User: The target is Pleckstrin homology domain-containing protein 1-like, from Viridiplantae: MDAILRALGSGADPEDYAGLEFWSDPERVGWLTKQGEYIKTWRRRWFVLKQGKLLWFKESTVSRTSIPRGVIQVGHCLTVKGAEDTLNKPFSFEISTSDGCTMYFIADSDKEKEEWINSIGRCIVQHSRSVTDSEVVDYDSRP

The starting nanobody, numbered sequentially along the chain, is: EVQLVESGGGLVQAGGSLRLSCVASGIDISDDEMAWYRQPPGNERDWVATIEGGLTAYADSVKGRFTVSRDNAKNTLYLQMNSLEPEDTATYYCWDEDDAIWGQGTLVTVSS

Here is the predicted structure of the unmutated complex.
Amino acid sequence: MDAILRALGSGADPEDYAGLEFWSDPERVGWLTKQGEYIKTWRRRWFVLKQGKLLWFKESTVSRTSIPRGVIQVGHCLTVKGAEDTLNKPFSFEISTSDGCTMYFIADSDKEKEEWINSIGRCIVQHSRSVTDSEVVDYDSRP
Amino acid sequence: EVQLVESGGGLVQAGGSLRLSCVASGIDISDDEMAWYRQPPGNERDWVATIEGGLTAYADSVKGRFTVSRDNAKNTLYLQMNSLEPEDTATYYCWDEDDAIWGQGTLVTVSS
């Protein structure tokens, strides 16, 4: 019934974002530095959050013809939280997925990090079929 | 225009070998992060192998059997597939991470 298995990642099939107007009226946009999923180099990408999807691009000038480098289905994510202790890198955070992947990001400031965590966290709650005690991402005022 | 074109797919018996090619035109792939994905019949597209510079990475299911490489003079990415198994049956796709381009795919069928 709830067989949501893949959060996706780099190399997304165009069907994974079909019908999404990611170039228009996004919920949040901005630069983040993301670790590669397979070869662990760090790359700066423009991120767009809209309608339960987090997409990333090479350039910030995103139009209807832009092709995302990857897509995360946020409703298939379990957690979003700081990763500064894990990575020993300031302003870092992680997203973990139901299929067992963890993706790592570095924001430009502590404020940007917290805002991204909050935006993604709200999106997880909004787009999850199930909000249970086993996944506690609570919408709350944060410092 | 800009495109990636895969070739080299076919029908082989289990234990056989194939070499896939992905020829790029309109772009230079020599410094790009390039990957192979595959989509088994009725299933989602799965990652197979990635190459960037001198570094490679492989899915556990293909380690030791598949080798990704490229020839920068020919602007071509390769996937050498050895010891093929029926579970390797899929359409194989070339992906350029840097330019965000998919090829159209080449079908590999491995019979028992």

Model: The structures and the changes in binding described here are all computed predictions, not measurements.

User: What does p.Leu55Ser/p.Asp99Asn do to the nanobody?

Model: This variant scores below the starting design, which remains the template, the best design so far. Leu55 in CDR2 rests against the target's Ile39, while Asp99 in CDR3 only grazes the target's Arg69. With both edits, the complex cannot be modelled reliably. Losing a hydrophobic contact is a plausible cause, but the pair does not separate their effects.

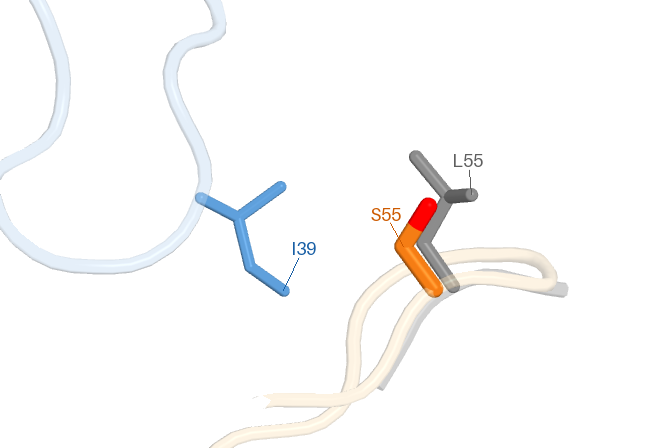
The p.Leu55Ser edit beside target Ile39, with the old side chain in gray, the new one in orange and target residues in blue. Dashes in these pictures mark polar contacts in a single prediction; the text goes by what most predictions agree on, which may be fewer bonds.

User: What about p.Ala100Phe, in CDR3?

Model: It scores far below the template. The methyl group of Ala100 sits against the target's Ile67 and Arg69, and with phenylalanine there is no dependable predicted arrangement. The ring probably needs more room than this spot offers.

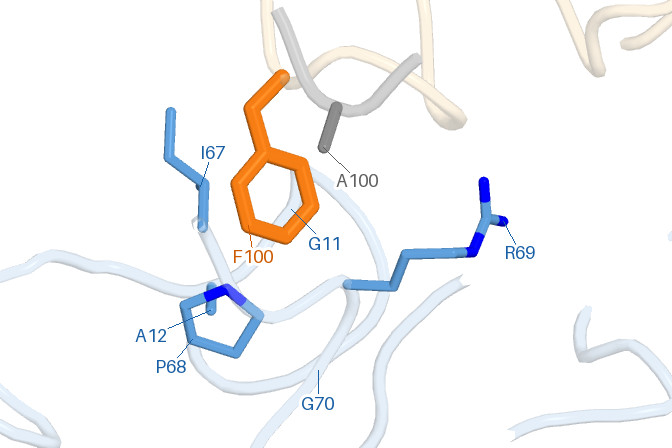
The p.Ala100Phe edit with target Ile67, Pro68 and Arg69.

User: How does p.Glu52Leu fare?

Model: It scores above the template and is carried forward. Glu52 in CDR2 forms a salt bridge with the target's Arg43, whereas leucine lies against the target's Ile39, joining the binder's Thr50 and Leu55. Covering that hydrophobic side chain seems worth more than the ion pair, which has to compete with water.

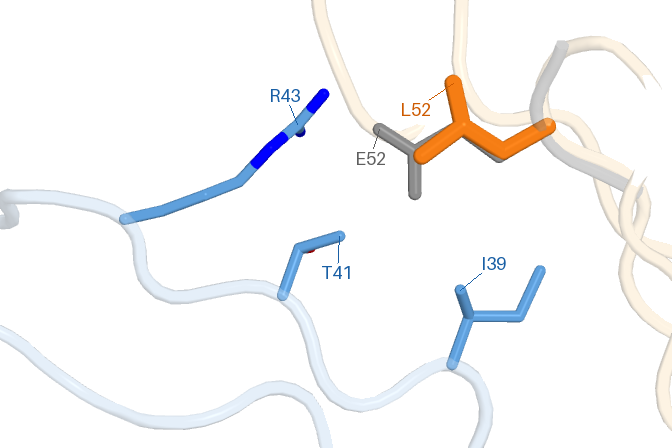
The p.Glu52Leu edit with target Ile39, Thr41 and Arg43.

User: And p.Trp95Glu?

Model: The variant falls far below the template. Trp95 in CDR3 lies against the target's Gly11 and Arg69, and the glutamate version has no trustworthy modelled position. An acid might look suited to a neighboring arginine, but it cannot supply the broad, flat surface of an indole, which is probably what matters here.

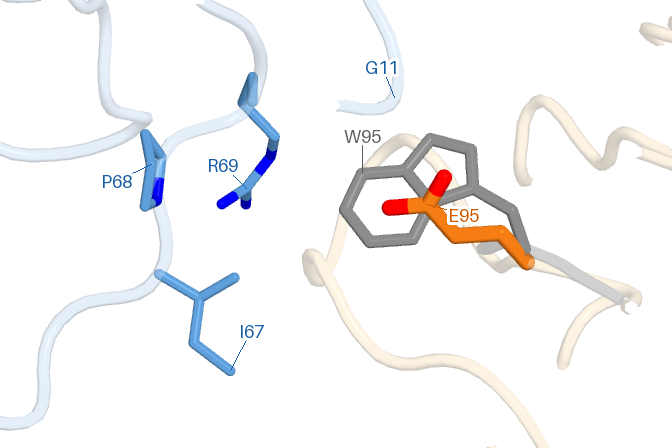
The p.Trp95Glu edit, laid onto the template's pose, with target Gly11, Ile67 and Arg69.

User: What happens with p.Glu97Ser?

Model: It scores far below the template. Glu97 in CDR3 forms a salt bridge with the target's Arg45, leans on the target's Arg69 and hydrogen-bonds to it through the backbone. With serine, the binding mode becomes uncertain. The backbone bond is still chemically possible, so the likelier problem is a side chain too short to reach these basic residues.

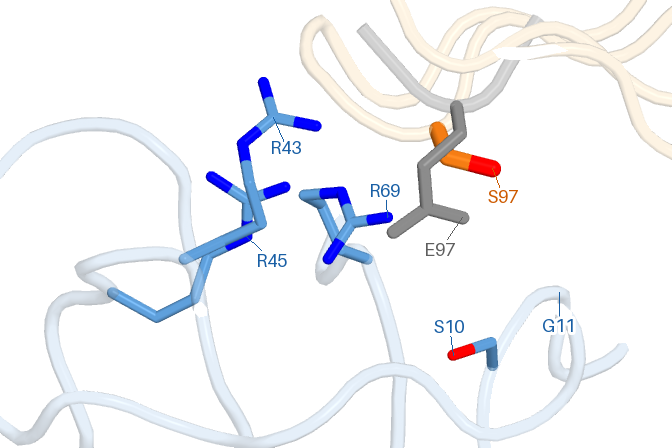
The p.Glu97Ser edit with target Arg43, Arg45 and Arg69.

User: What does p.Ala100Val give?

Model: A score far below the template's. Alanine fits against the target's Ile67 and Arg69, but valine leaves the prediction without a reliable complex. Since phenylalanine does the same, space appears tight enough that even a small branched side chain is too much.

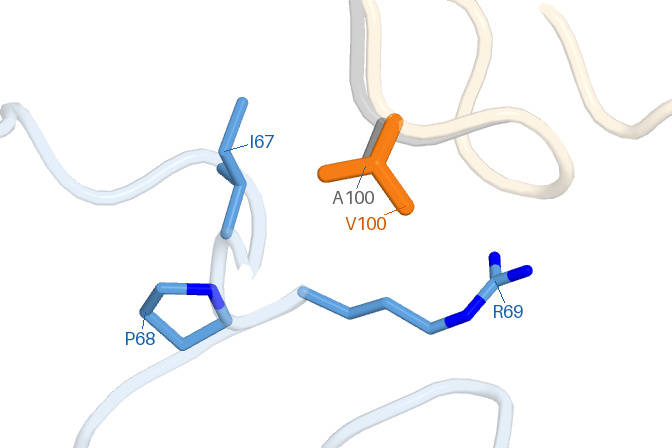
The p.Ala100Val edit with target Ile67, Pro68 and Arg69.

User: How about p.Leu55Gly?

Model: This one lands far below the template. Glycine removes the side chain that covers the target's Ile39, and the nanobody can no longer be placed with confidence. As a lone edit, it shows that Leu55 matters to the prediction, probably through that hydrophobic contact, though a looser CDR2 could contribute.

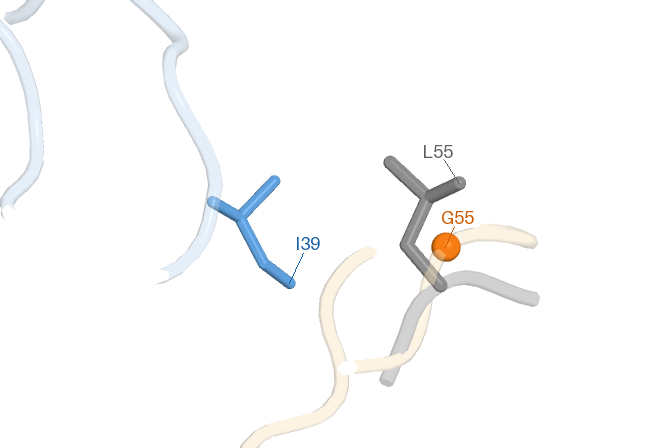
The p.Leu55Gly edit beside target Ile39.

User: And p.Ala100Gly?

Model: It scores above the template and replaces it, keeping Leu52. Where alanine presses on the target's Ile67 and Arg69, glycine only brushes them. Less contact is favored here, perhaps because removing the methyl relieves crowding or lets CDR3 settle more comfortably. That fits the results for valine and phenylalanine.

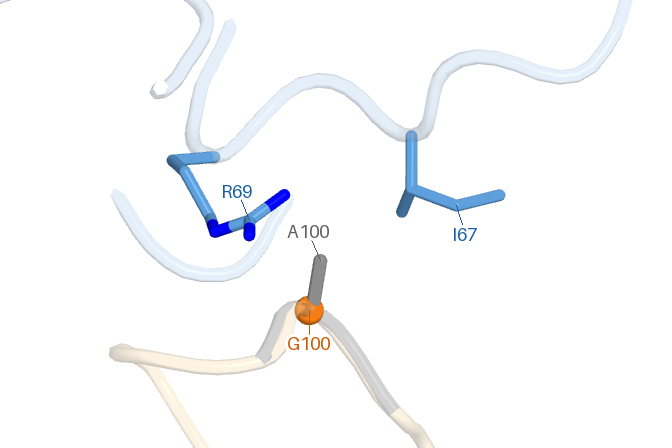
The p.Ala100Gly edit with target Ile67 and Arg69.

User: What is the effect of p.Asp98His?

Model: The variant comes out above the template, so His98 is kept. In the template, Asp98 in CDR3 has a salt bridge with the target's Arg43 and a backbone hydrogen bond to the target's Arg69. Histidine keeps only the backbone bond. Elsewhere, the binder's Glu97 gains a salt bridge with the target's Lys58, and the binder's Trp95 now meets the target's Ser10. The benefit may therefore come from a repositioned loop more than from the histidine's own contacts.

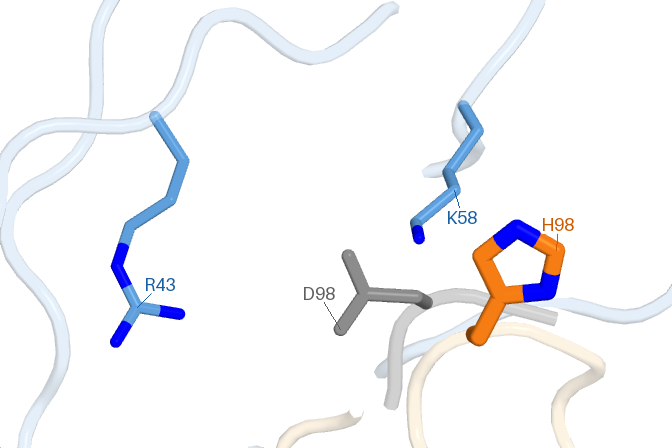
The p.Asp98His edit with target Arg43 and Lys58.

User: Where does p.Leu55Phe come out?

Model: Far below the template. Phenylalanine still rests on the target's Ile39, but contacts change elsewhere. The binder's Arg45 lies more closely against the target's Asp13 and loses its backbone hydrogen bond to the target's Arg6. The binder's Trp95 and Glu97 also lose their links to the target's Ser10 and Lys58, respectively. The ring may nudge the whole nanobody out of position, suggesting that this site needs leucine's size and shape as well as hydrophobicity.

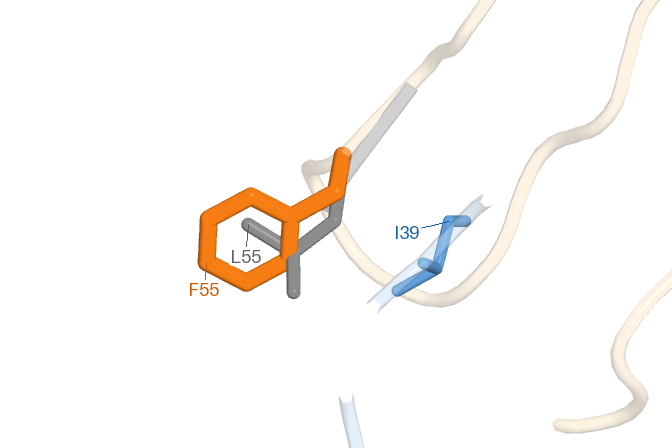
The p.Leu55Phe edit beside target Ile39.

User: What about p.Glu33Tyr, in CDR1?

Model: It scores far below the template. Glu33 forms a salt bridge with the target's Arg43, and tyrosine yields no convincing model of the complex. With the acids at binder positions 52 and 98 already gone, Arg43 may depend on Glu33 for a charge partner. The ring's bulk could also interfere.

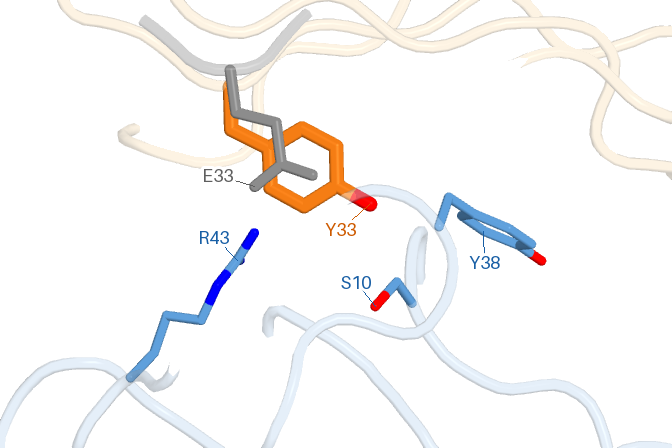
The p.Glu33Tyr edit, laid onto the template's pose, with target Ser10, Tyr38 and Arg43.

User: And p.Ile51Leu?

Model: It scores about level with the template, which keeps Ile51. Either side chain at this CDR2 position makes only glancing contact with the target's Ile39, so exchanging these similar hydrophobic residues changes little at the interface.

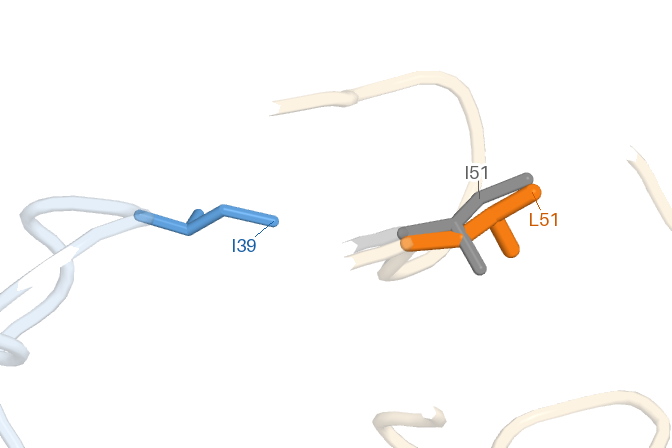
The p.Ile51Leu edit near target Ile39.

User: How does p.Gly100Leu do?

Model: The score drops far below the template's. Glycine just skims the target's Ile67 and Arg69, while leucine leaves the docking uncertain. Leucine branches farther from the backbone than valine does, so the shared problem appears to be bulk rather than one particular shape.

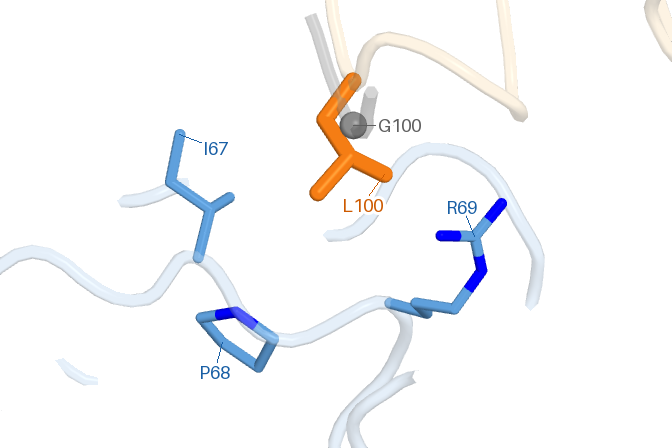
The p.Gly100Leu edit with target Ile67, Pro68 and Arg69.

User: What comes of p.His98Tyr/p.Gly100Lys?

Model: Together they score far below the template. His98 has a backbone hydrogen bond to the target's Arg69, and Gly100 lightly touches that residue and the target's Ile67. The variant gives no dependable complex. Lysine is the natural suspect, bringing bulk to a seemingly cramped spot and positive charge near an arginine, but the tyrosine's share is unknown.

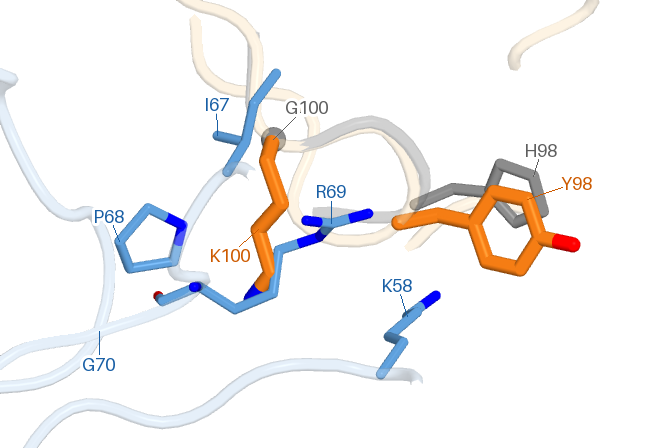
The p.His98Tyr/p.Gly100Lys edits, laid onto the template's pose, with target Lys58, Ile67 and Arg69.

User: And p.Glu97Trp/p.Asp99Ser?

Model: This variant scores above the template and takes its place. Glu97's salt bridges with the target's Arg45 and Lys58 are lost, but tryptophan lies against the target's Arg43, Lys58 and Arg69 and keeps the backbone hydrogen bond to Arg69. Ser99, like the aspartate before it, only grazes the target's Ile67 and Arg69. The binder's His98 gains a hydrogen bond to Lys58, while the binder's Trp95 loses contact with the target's Ser10.

An indole can pack along arginine and lysine side chains and attract their charges through its ring face. Given the result for serine at 97, reach may matter more there than negative charge, although neither edit can be credited alone.

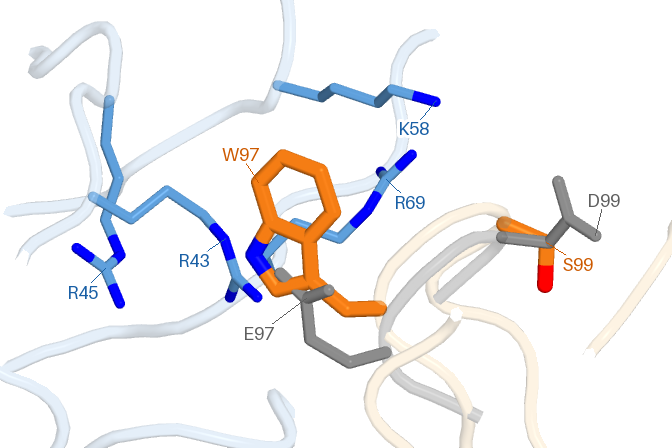
The p.Glu97Trp/p.Asp99Ser edits with target Arg43, Arg45, Lys58 and Arg69.

User: What does p.His98Asp/p.Ser99Asp do?

Model: It scores far below the template, and both edits are dropped. His98 hydrogen-bonds to the target's Lys58 and, through its backbone, to the target's Arg69, while Ser99 makes only marginal contact. With the aspartates restored, no reliable binding mode emerges. Earlier templates tolerate both alongside Glu97, so their effect seems to depend on context. The loop with Trp97 may rely on the histidine's bond to Lys58, but the pair does not isolate that.

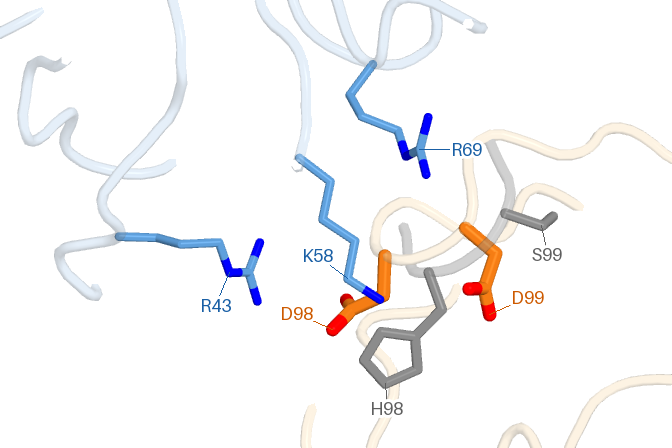
The p.His98Asp/p.Ser99Asp edits, laid onto the template's pose, with target Arg43, Lys58 and Arg69.

User: Which design is best overall?

Model: The one carrying p.Glu52Leu/p.Glu97Trp/p.Asp98His/p.Asp99Ser/p.Ala100Gly. It scores far above the starting design, and its interface is predicted with confidence.

Its sequence is: EVQLVESGGGLVQAGGSLRLSCVASGIDISDDEMAWYRQPPGNERDWVATILGGLTAYADSVKGRFTVSRDNAKNTLYLQMNSLEPEDTATYYCWDWHSGIWGQGTLVTVSS

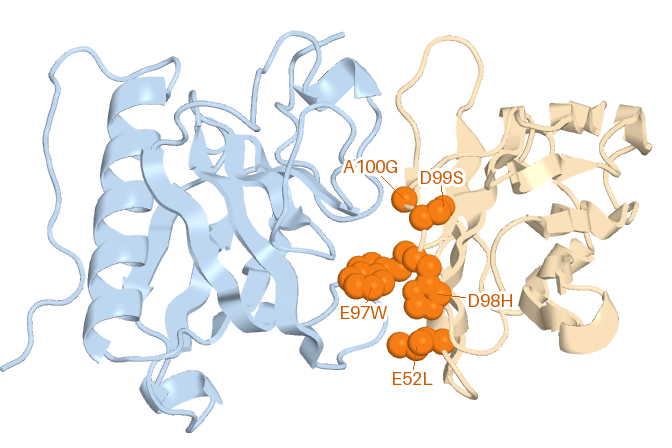
The whole final complex, with the target in pale blue, the binder in pale orange and the side chains that differ from the start as orange spheres.

User: What does this target want from a binder?

Model: The predictions favor hydrophobic cover for the target's Ile39, with leucines at binder positions 52 and 55, and an acid at binder position 33 facing the target's Arg43. In CDR3, they favor Trp95 against the target's Gly11 and Arg69, and glycine at 100. The best design also sets Trp97 among the target's Arg43, Lys58 and Arg69, followed by His98 and Ser99, with the backbones of 97 and 98 bonded to Arg69.

Other modelled contacts persist but go untested. The binder's Glu44 and Arg45 pair with the target's Arg6 and Asp13, its Trp47 and Ala57 rest on the target's Tyr38, and its Tyr37 and Trp102 hold the target's Ser10 to Ala12 stretch.

The predictions disfavor anything larger than alanine at binder position 100, glycine or phenylalanine at 55, tyrosine at 33, glutamate at 95, serine at 97, and paired aspartates at 98 and 99 beside Trp97. Although much of this target surface is basic, well-fitted packing is often predicted to serve it better than another salt bridge.